The target is a DUF1801 domain-containing protein from Bacteroidota.

Target sequence: MANYKFVSVDDYSRHIPKEHSKQFSELRNNIKSTIPEAEEIISYNMPAYKYNGILVYFAFFPNHIEFYPTPSGIAKFKEQLRDFVFAKGSIKFSFDKELPKKLIEDICKFRLDEKKRNKKTNH

Starting nanobody, numbered sequentially along the chain: QVQLQESGGGLVQPGGSLRLSCAASGSDFFIAVAGWYRQAPGKQREPVAISYLVGPPEYAEPVKGRFTISRDNAQNKVYLQMNSLKPEDTAVYYCWLVDMDDETESWGQGTQVTVSS

Backbone model:
Amino acid sequence: MANYKFVSVDDYSRHIPKEHSKQFSELRNNIKSTIPEAEEIISYNMPAYKYNGILVYFAFFPNHIEFYPTPSGIAKFKEQLRDFVFAKGSIKFSFDKELPKKLIEDICKFRLDEKKRNKKTNH
Amino acid sequence: QVQLQESGGGLVQPGGSLRLSCAASGSDFFIAVAGWYRQAPGKQREPVAISYLVGPPEYAEPVKGRFTISRDNAQNKVYLQMNSLKPEDTAVYYCWLVDMDDETESWGQGTQVTVSS
């Protein structure tokens, strides 16, 4: 994903190595089906999902996937993240393990709900 | 609300070095992009160094090879190491970041860097 500037998530997907394309599609489809209200865009050269602000991002690196639910997403689900490598705003997913589908869904739903509440108070 | 506080500015001789620090504080923020801008008297504010979440940092042409941006995400700090300083580097230096959650920009109050013999 070197110096290329992506124009869409479809464009991003065409640059995913073949050995990882299944996991890319699984992650993308899981997010899209969970939060269909969100707009799929490129932000900071990464796939991102927007509803009244960005809900989540993800990026494919040579050796892992980084999922960025932002700090509130990490804080809310800290108990469920004990078996993962995570930081203040990101979670690392290994290519050699199944994606944690339910956890990803729960995080995305939480972020959407959080942005719906903030929309009512953010004028 | 993210608040930024710069430090490390001052007076230095040509050829000298300074290290600027920027401390970010606030609740529920994550830095997507952070950087340093500068403004000399009578000039527009211009980017100096930008650290992206992914990929290598970018530097303004006049500072390439002399300045190095770095960040400490655990402590929410951004640094600018400035080496081989020249009189034309004299400016107010501003810390800048974009919060990943809502993509809002935040700016520090600025720290003066003066390079004079």

All structures and binding outcomes here were computed, and none was measured.

Round 1 tried F30->L/A32->V in the nanobody's CDR1, and predicted binding was about the same. Leucine lay against the target's P71 and G89 as phenylalanine had, while valine, like alanine, reached only the target's Y44. These hydrophobic swaps found no new partners, and the starting design remained the incumbent, the best so far.

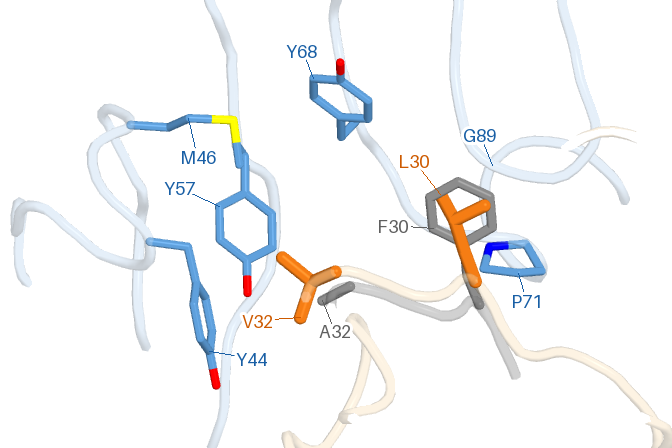
F30->L/A32->V near target Y44, P71 and G89, with old side chains in gray, new ones in orange and target residues in blue. Each close-up shows one of several predicted models, with close polar atoms joined by dashes; some don't hold up in repeat predictions, and the text doesn't count them.

Round 2 made F30->P/A32->Y/D101->T, and the modelled interaction got weaker. The variant could not be placed reliably on the target, so no contacts explain the result. Proline restricts the backbone, tyrosine adds bulk, and threonine lacks the charge that had paired D101, in CDR3, with target R111 and K115. Any of these might have mattered.

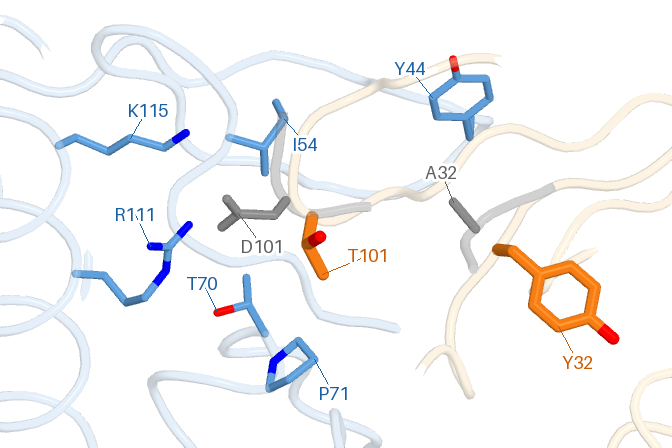
D101->T and A32->Y near target Y44, R111 and K115.

With A32->I/V54->A/E58->D in round 3, predicted binding was stronger. Isoleucine reached beyond target Y44 to the strand residues M46 and Y57. In CDR2, the smaller A54 stayed against target F61 but left M46, and D58 grazed target N3, where glutamate had had no steady partner. Some CDR3 hydrogen bonds and a salt bridge were lost. Better hydrophobic filling at position 32 is a plausible explanation, though the changes were not separated. This became the incumbent.

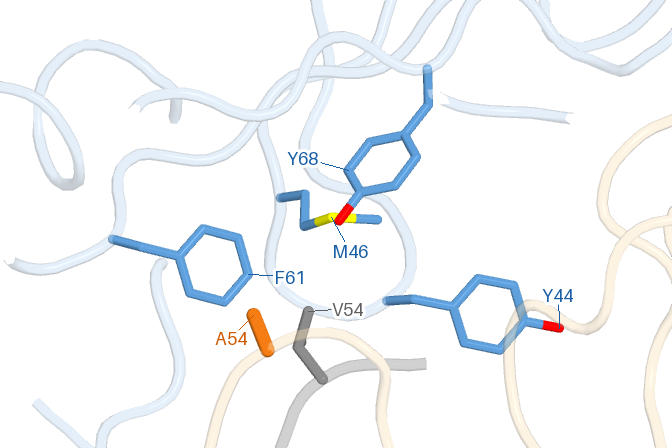
V54->A near target M46 and F61.

Round 4, F30->L/V33->A in CDR1, left the modelled interaction essentially unchanged. The incumbent's F30 spanned target Y68, P71, K88 and G89, whereas leucine kept only G89. Alanine still met target Y44, and new contacts elsewhere, including the binder's Y52 against that same ring, may have offset the loss. Neither change was kept.

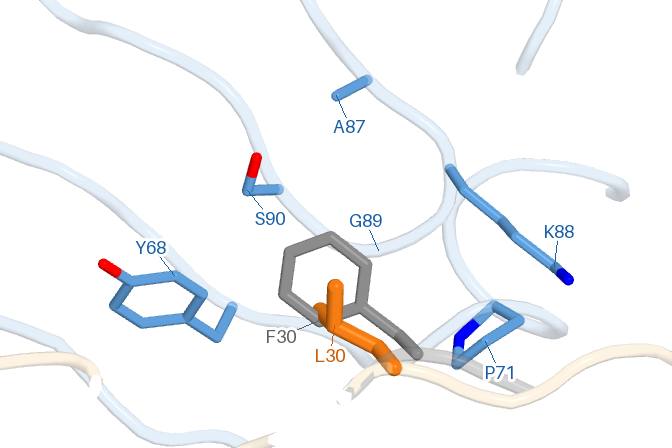
F30->L near target Y68, P71, K88 and G89.

Round 5 introduced G55->Q in CDR2, and the modelled interaction got stronger. Glycine, with no side chain, had made no steady contact. Glutamine lay along the target's loop residue N45 and hydrogen-bonded to it, a natural pairing because amides can both donate and accept hydrogen bonds. The binder's E103 also regained its contacts with target S43 and Y44. As the only change, Q55 could take the credit, and it joined the incumbent.

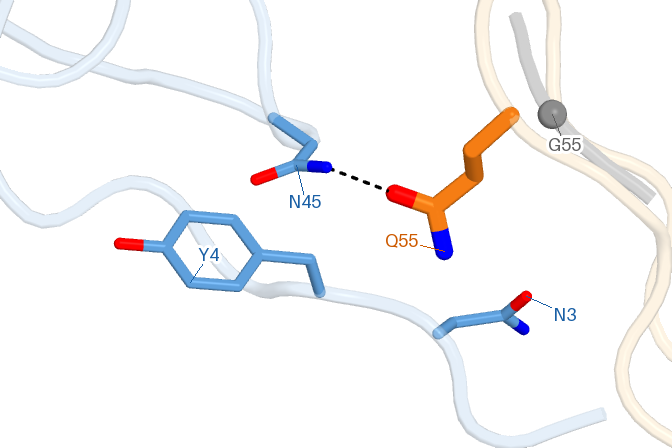
G55->Q near target N3, Y4 and N45.

After L53->W/D58->Y/D101->F in round 6, predicted binding was much weaker. In CDR2, tryptophan kept leucine's partners, target M46 and Y68, and added a hydrogen bond to Y68, but Y58 lost aspartate's hydrogen bond to target N3. F101 gave up the salt bridge to target R111 and settled among I54, Y57 and Y68. The nanobody shifted, pulling its I32 off target M46 and its F30 off P71 and K88. The added aromatic contacts apparently could not repay those losses.

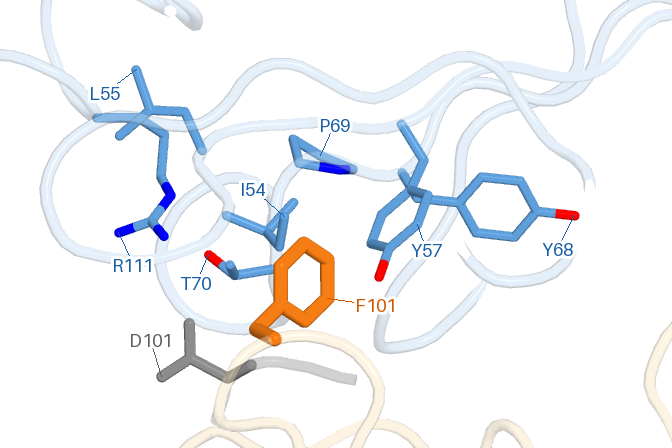
D101->F near target I54, Y57, Y68 and R111.

Round 7 tested E103->Q in CDR3, with little effect on predicted binding. Glutamine reproduced glutamate's hydrogen bonds to target S43 and Y57 and rested against Y44 as before. The position seemed to need a polar group with the right reach more than a charge. The incumbent kept E103.

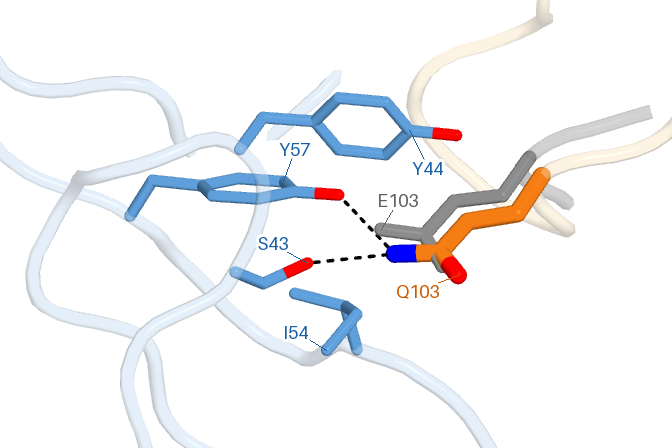
E103->Q near target S43, Y44 and Y57.

In round 8, D101->Y made the modelled interaction weaker. Aspartate had sat against target T70 and formed a salt bridge with R111 on a helix. Tyrosine only brushed these and their neighbours, including K115. With nothing else changed, this suggested that the positively charged patch preferred a small acid to a large neutral ring.

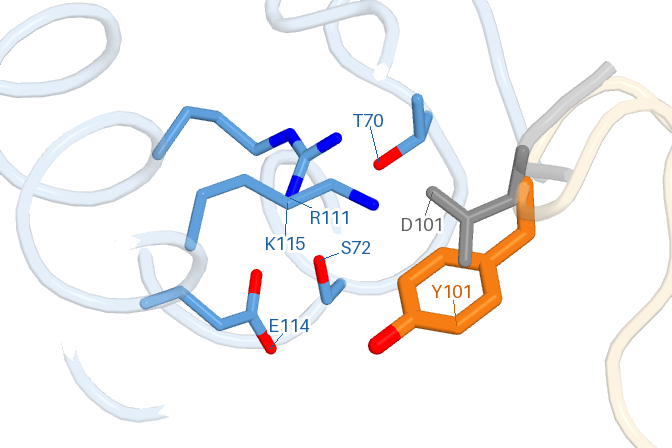
D101->Y near target T70, R111 and K115.

Round 9 combined I32->M/D101->L, and predicted binding came out far weaker. Methionine retained isoleucine's partners, target Y44, M46 and Y57. Leucine could not form the salt bridge and made only glancing contact with target T70 and P71, while the binder's E103 lost S43 and Y44. The missing acid was the more visible problem, although a cost from the more flexible methionine could not be excluded.

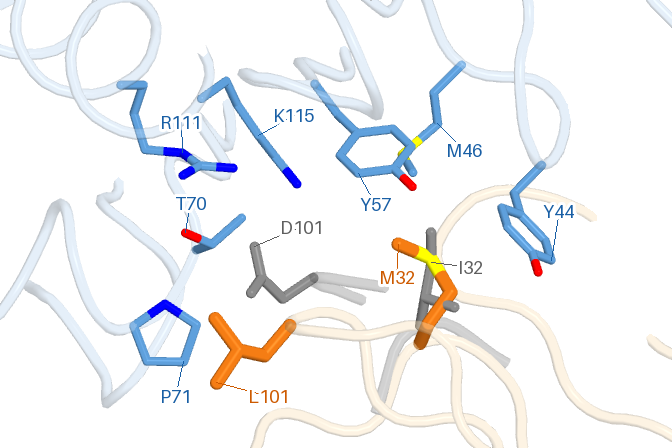
I32->M/D101->L near target Y44, M46, Y57 and R111.

For F30->L/D58->E in round 10, the modelled interaction was weaker. Leucine again shrank the footprint of position 30 to target G89. The longer acid at 58 traded a hydrogen bond with target N3 for a salt bridge with K5. Since L30 had been tolerated in other pairings, E58 may have contributed, and a new salt bridge was evidently no guarantee of a gain.

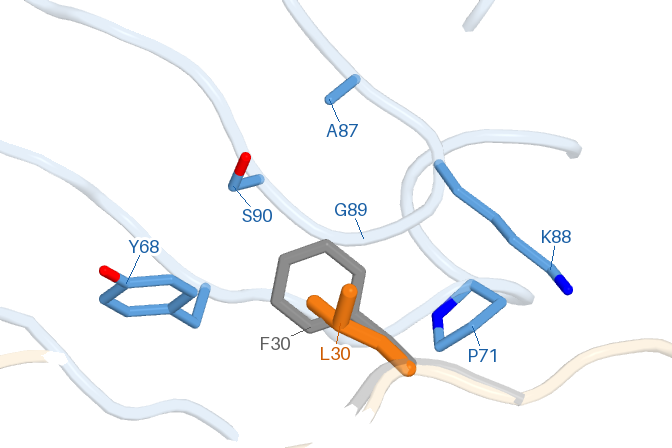
F30->L near target Y68, P71, K88 and G89.

Round 11 brought F29->Y/Y52->F/D58->N, and predicted binding was weaker. In CDR1, position 29 went from skimming target P71 and K88 to skimming K88 alone. Neither ring at 52 had a steady partner. Asparagine at 58 lost the hydrogen bond to target N3, and the binder's D101 came away from T70. These modest differences did not single out a cause.

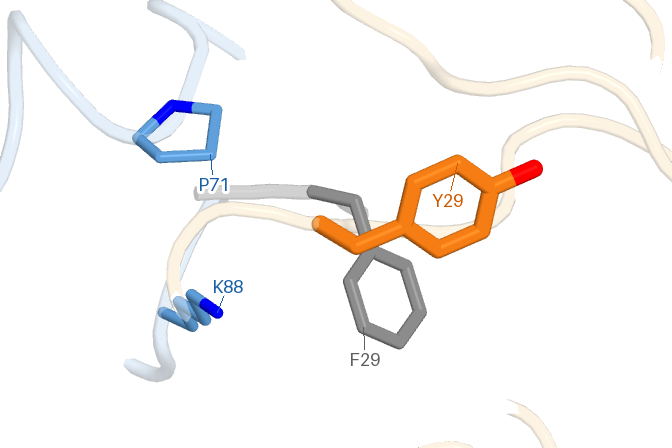
F29->Y near target P71 and K88.

With F30->M/L53->F in round 12, the modelled interaction got much weaker. Methionine held target P71 and G89 but lost Y68 and K88. F53 kept leucine's partners, yet the neighbouring A54 left target F61, and the binder's E103 lost its hydrogen bond to Y57. Together with round 6, this hinted that a ring at 53 was too bulky, although it was never tested alone.

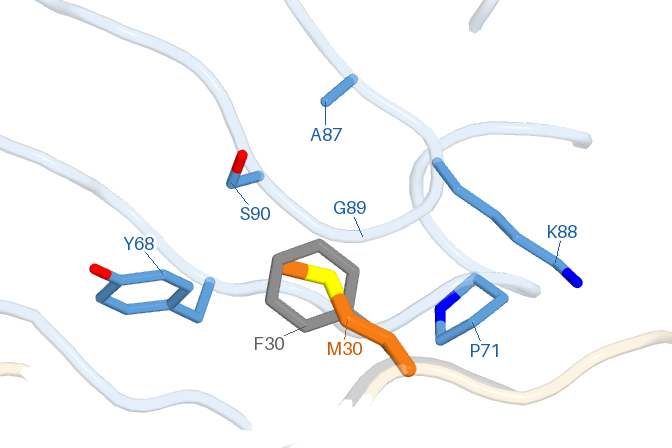
F30->M near target Y68, P71, K88 and G89.

Round 13 applied F30->L/P57->Q/D101->Y, giving weaker predicted binding. Leucine retained only target P71 and G89, and Q57 in CDR2 lost proline's faint contact with target N3. The nanobody shifted, with Y101 lying among target I54, Y57 and Y68 and hydrogen-bonding to nearby backbone. The R111 salt bridge was gone, as were E103's contacts with target S43 and Y44. As in round 6, a well-surrounded ring did not appear to replace the aspartate.

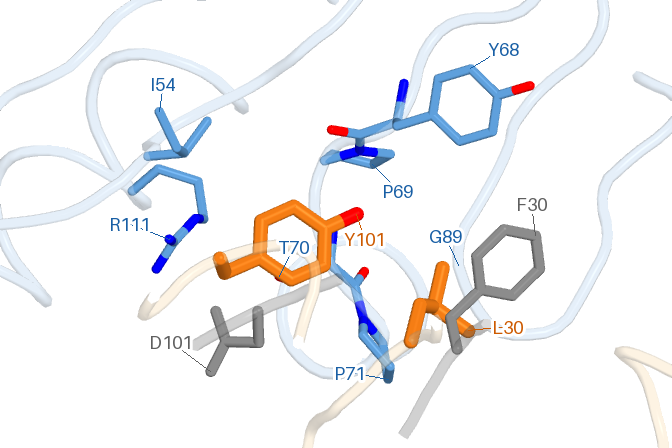
D101->Y and F30->L near target I54, Y68, P71 and R111.

Round 14 made V33->A/M100->A, and predicted binding was stronger. A33 still touched target Y44, and the binder's Y52 joined it there, as in round 4. In CDR3, A100 gave up methionine's contacts with target Y68 and T70 but stayed against Y57 and kept its backbone hydrogen bond to it. D101 gained a backbone-to-backbone hydrogen bond with target I54. Smaller side chains may have let the loops seat better. A33 had brought no gain alongside L30, which left its share uncertain. Both alanines entered the incumbent.

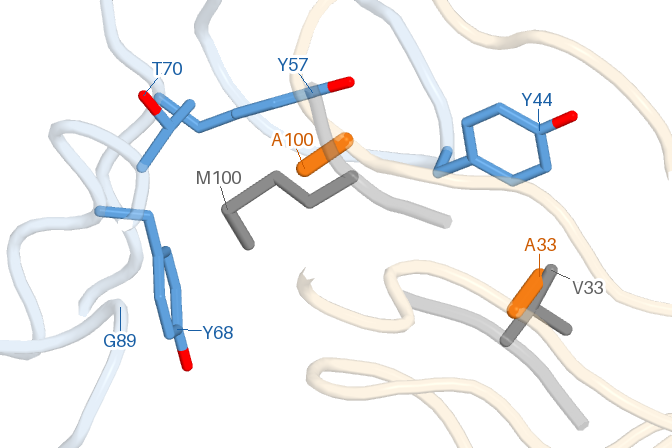
M100->A and V33->A near target Y44, Y57, Y68 and T70.

In round 15, I32->A/A54->V/A100->M restored those starting residues, and the modelled interaction got far weaker. A32 lost target M46 and Y57. The larger V54 and M100 added contacts with target N45 and Y68, respectively, but the hydrogen bonds from Q55 to target N45 and from E103 to target Y57 disappeared. Bulk seemed useful at 32 and obstructive at 54 or 100.

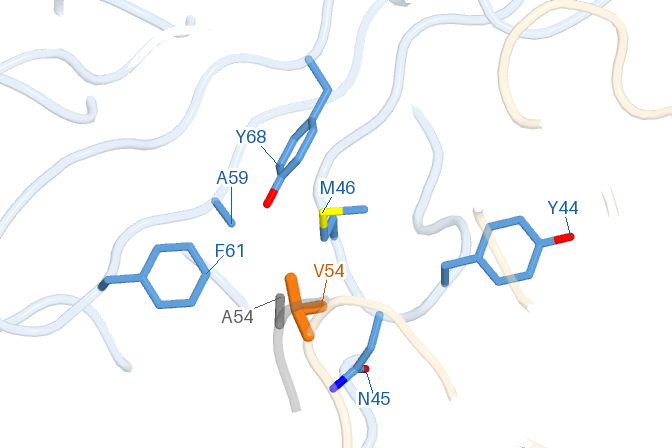
A54->V near target N45, M46 and F61.

Round 16 tried E103->Q on the newer incumbent, and predicted binding stayed about level. The amide preserved the hydrogen bonds to target S43 and Y57 and the contacts with Y44 and I54. The charge again looked dispensable, but E103 stayed.

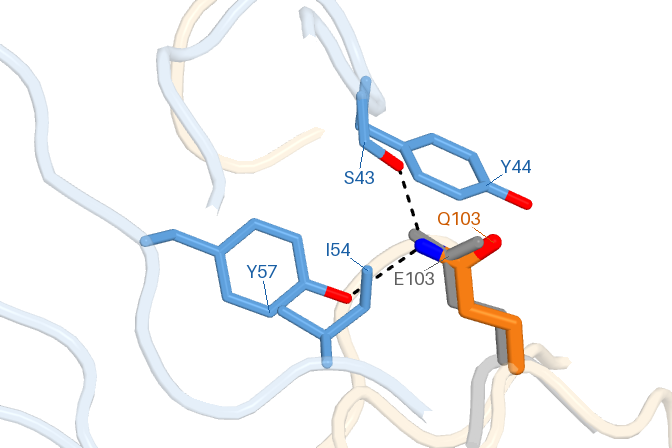
E103->Q near target S43, Y44, I54 and Y57.

Round 17 paired F30->T/D58->E, and the modelled interaction got weaker. Small, polar threonine lost target Y68 and only grazed P71 and G89, while either acid at 58 made just faint contact with target N3 and K5. Backbone hydrogen bonds from F29 to target K88 and from D101 to target I54 also vanished. Losing the ring may have loosened CDR1, though E58 could have shared the blame.

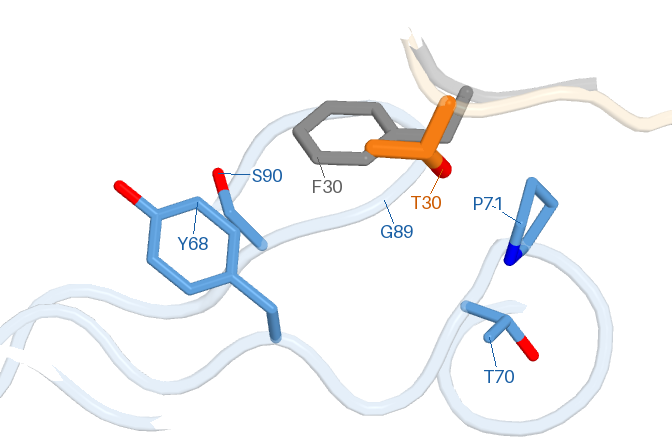
F30->T near target Y68, P71 and G89.

The best design overall was the round 14 incumbent, carrying A32->I/V33->A/V54->A/G55->Q/E58->D/M100->A. Its interface was modelled with confidence, and its predicted binding was far stronger than that of the starting nanobody.

Final sequence: QVQLQESGGGLVQPGGSLRLSCAASGSDFFIIAAGWYRQAPGKQREPVAISYLAQPPDYAEPVKGRFTISRDNAQNKVYLQMNSLKPEDTAVYYCWLVDADDETESWGQGTQVTVSS

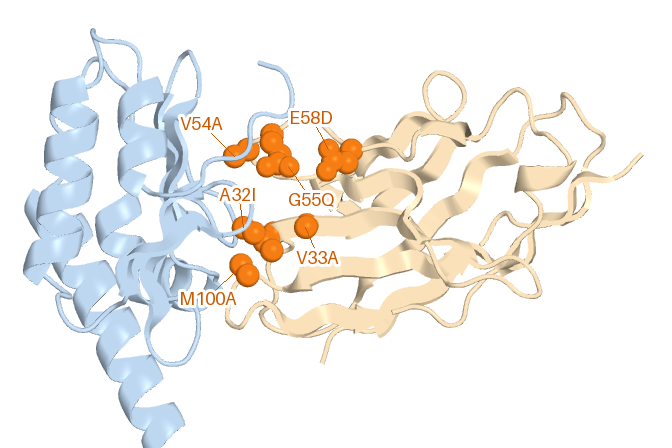
The final complex, with the target in pale blue, the binder in pale orange and side chains that differ from the start as orange spheres.

For this target, the predictions favored a hydrophobic centre with well-placed polar partners around it. That meant isoleucine at binder position 32 against target Y44, M46 and Y57, phenylalanine at 30 across Y68, P71 and G89, and leucine at 53 beside Y68. Leucine at 30 was sometimes tolerated. Alanine suited binder positions 33, 54 and 100, though these changes were only tested in combinations.

Among the polar positions, the clearest preferences were glutamine at 55 for target N45 and aspartate at 101 for target R111 and K115. Either glutamate or glutamine at 103 served target S43 and Y57, and the evidence leaned less firmly toward aspartate at 58. The predictions argued against removing the acid at 101 and, more tentatively, against rings at 53, proline, threonine or methionine at 30, and extra bulk that gained contacts at the cost of neighbouring hydrogen bonds.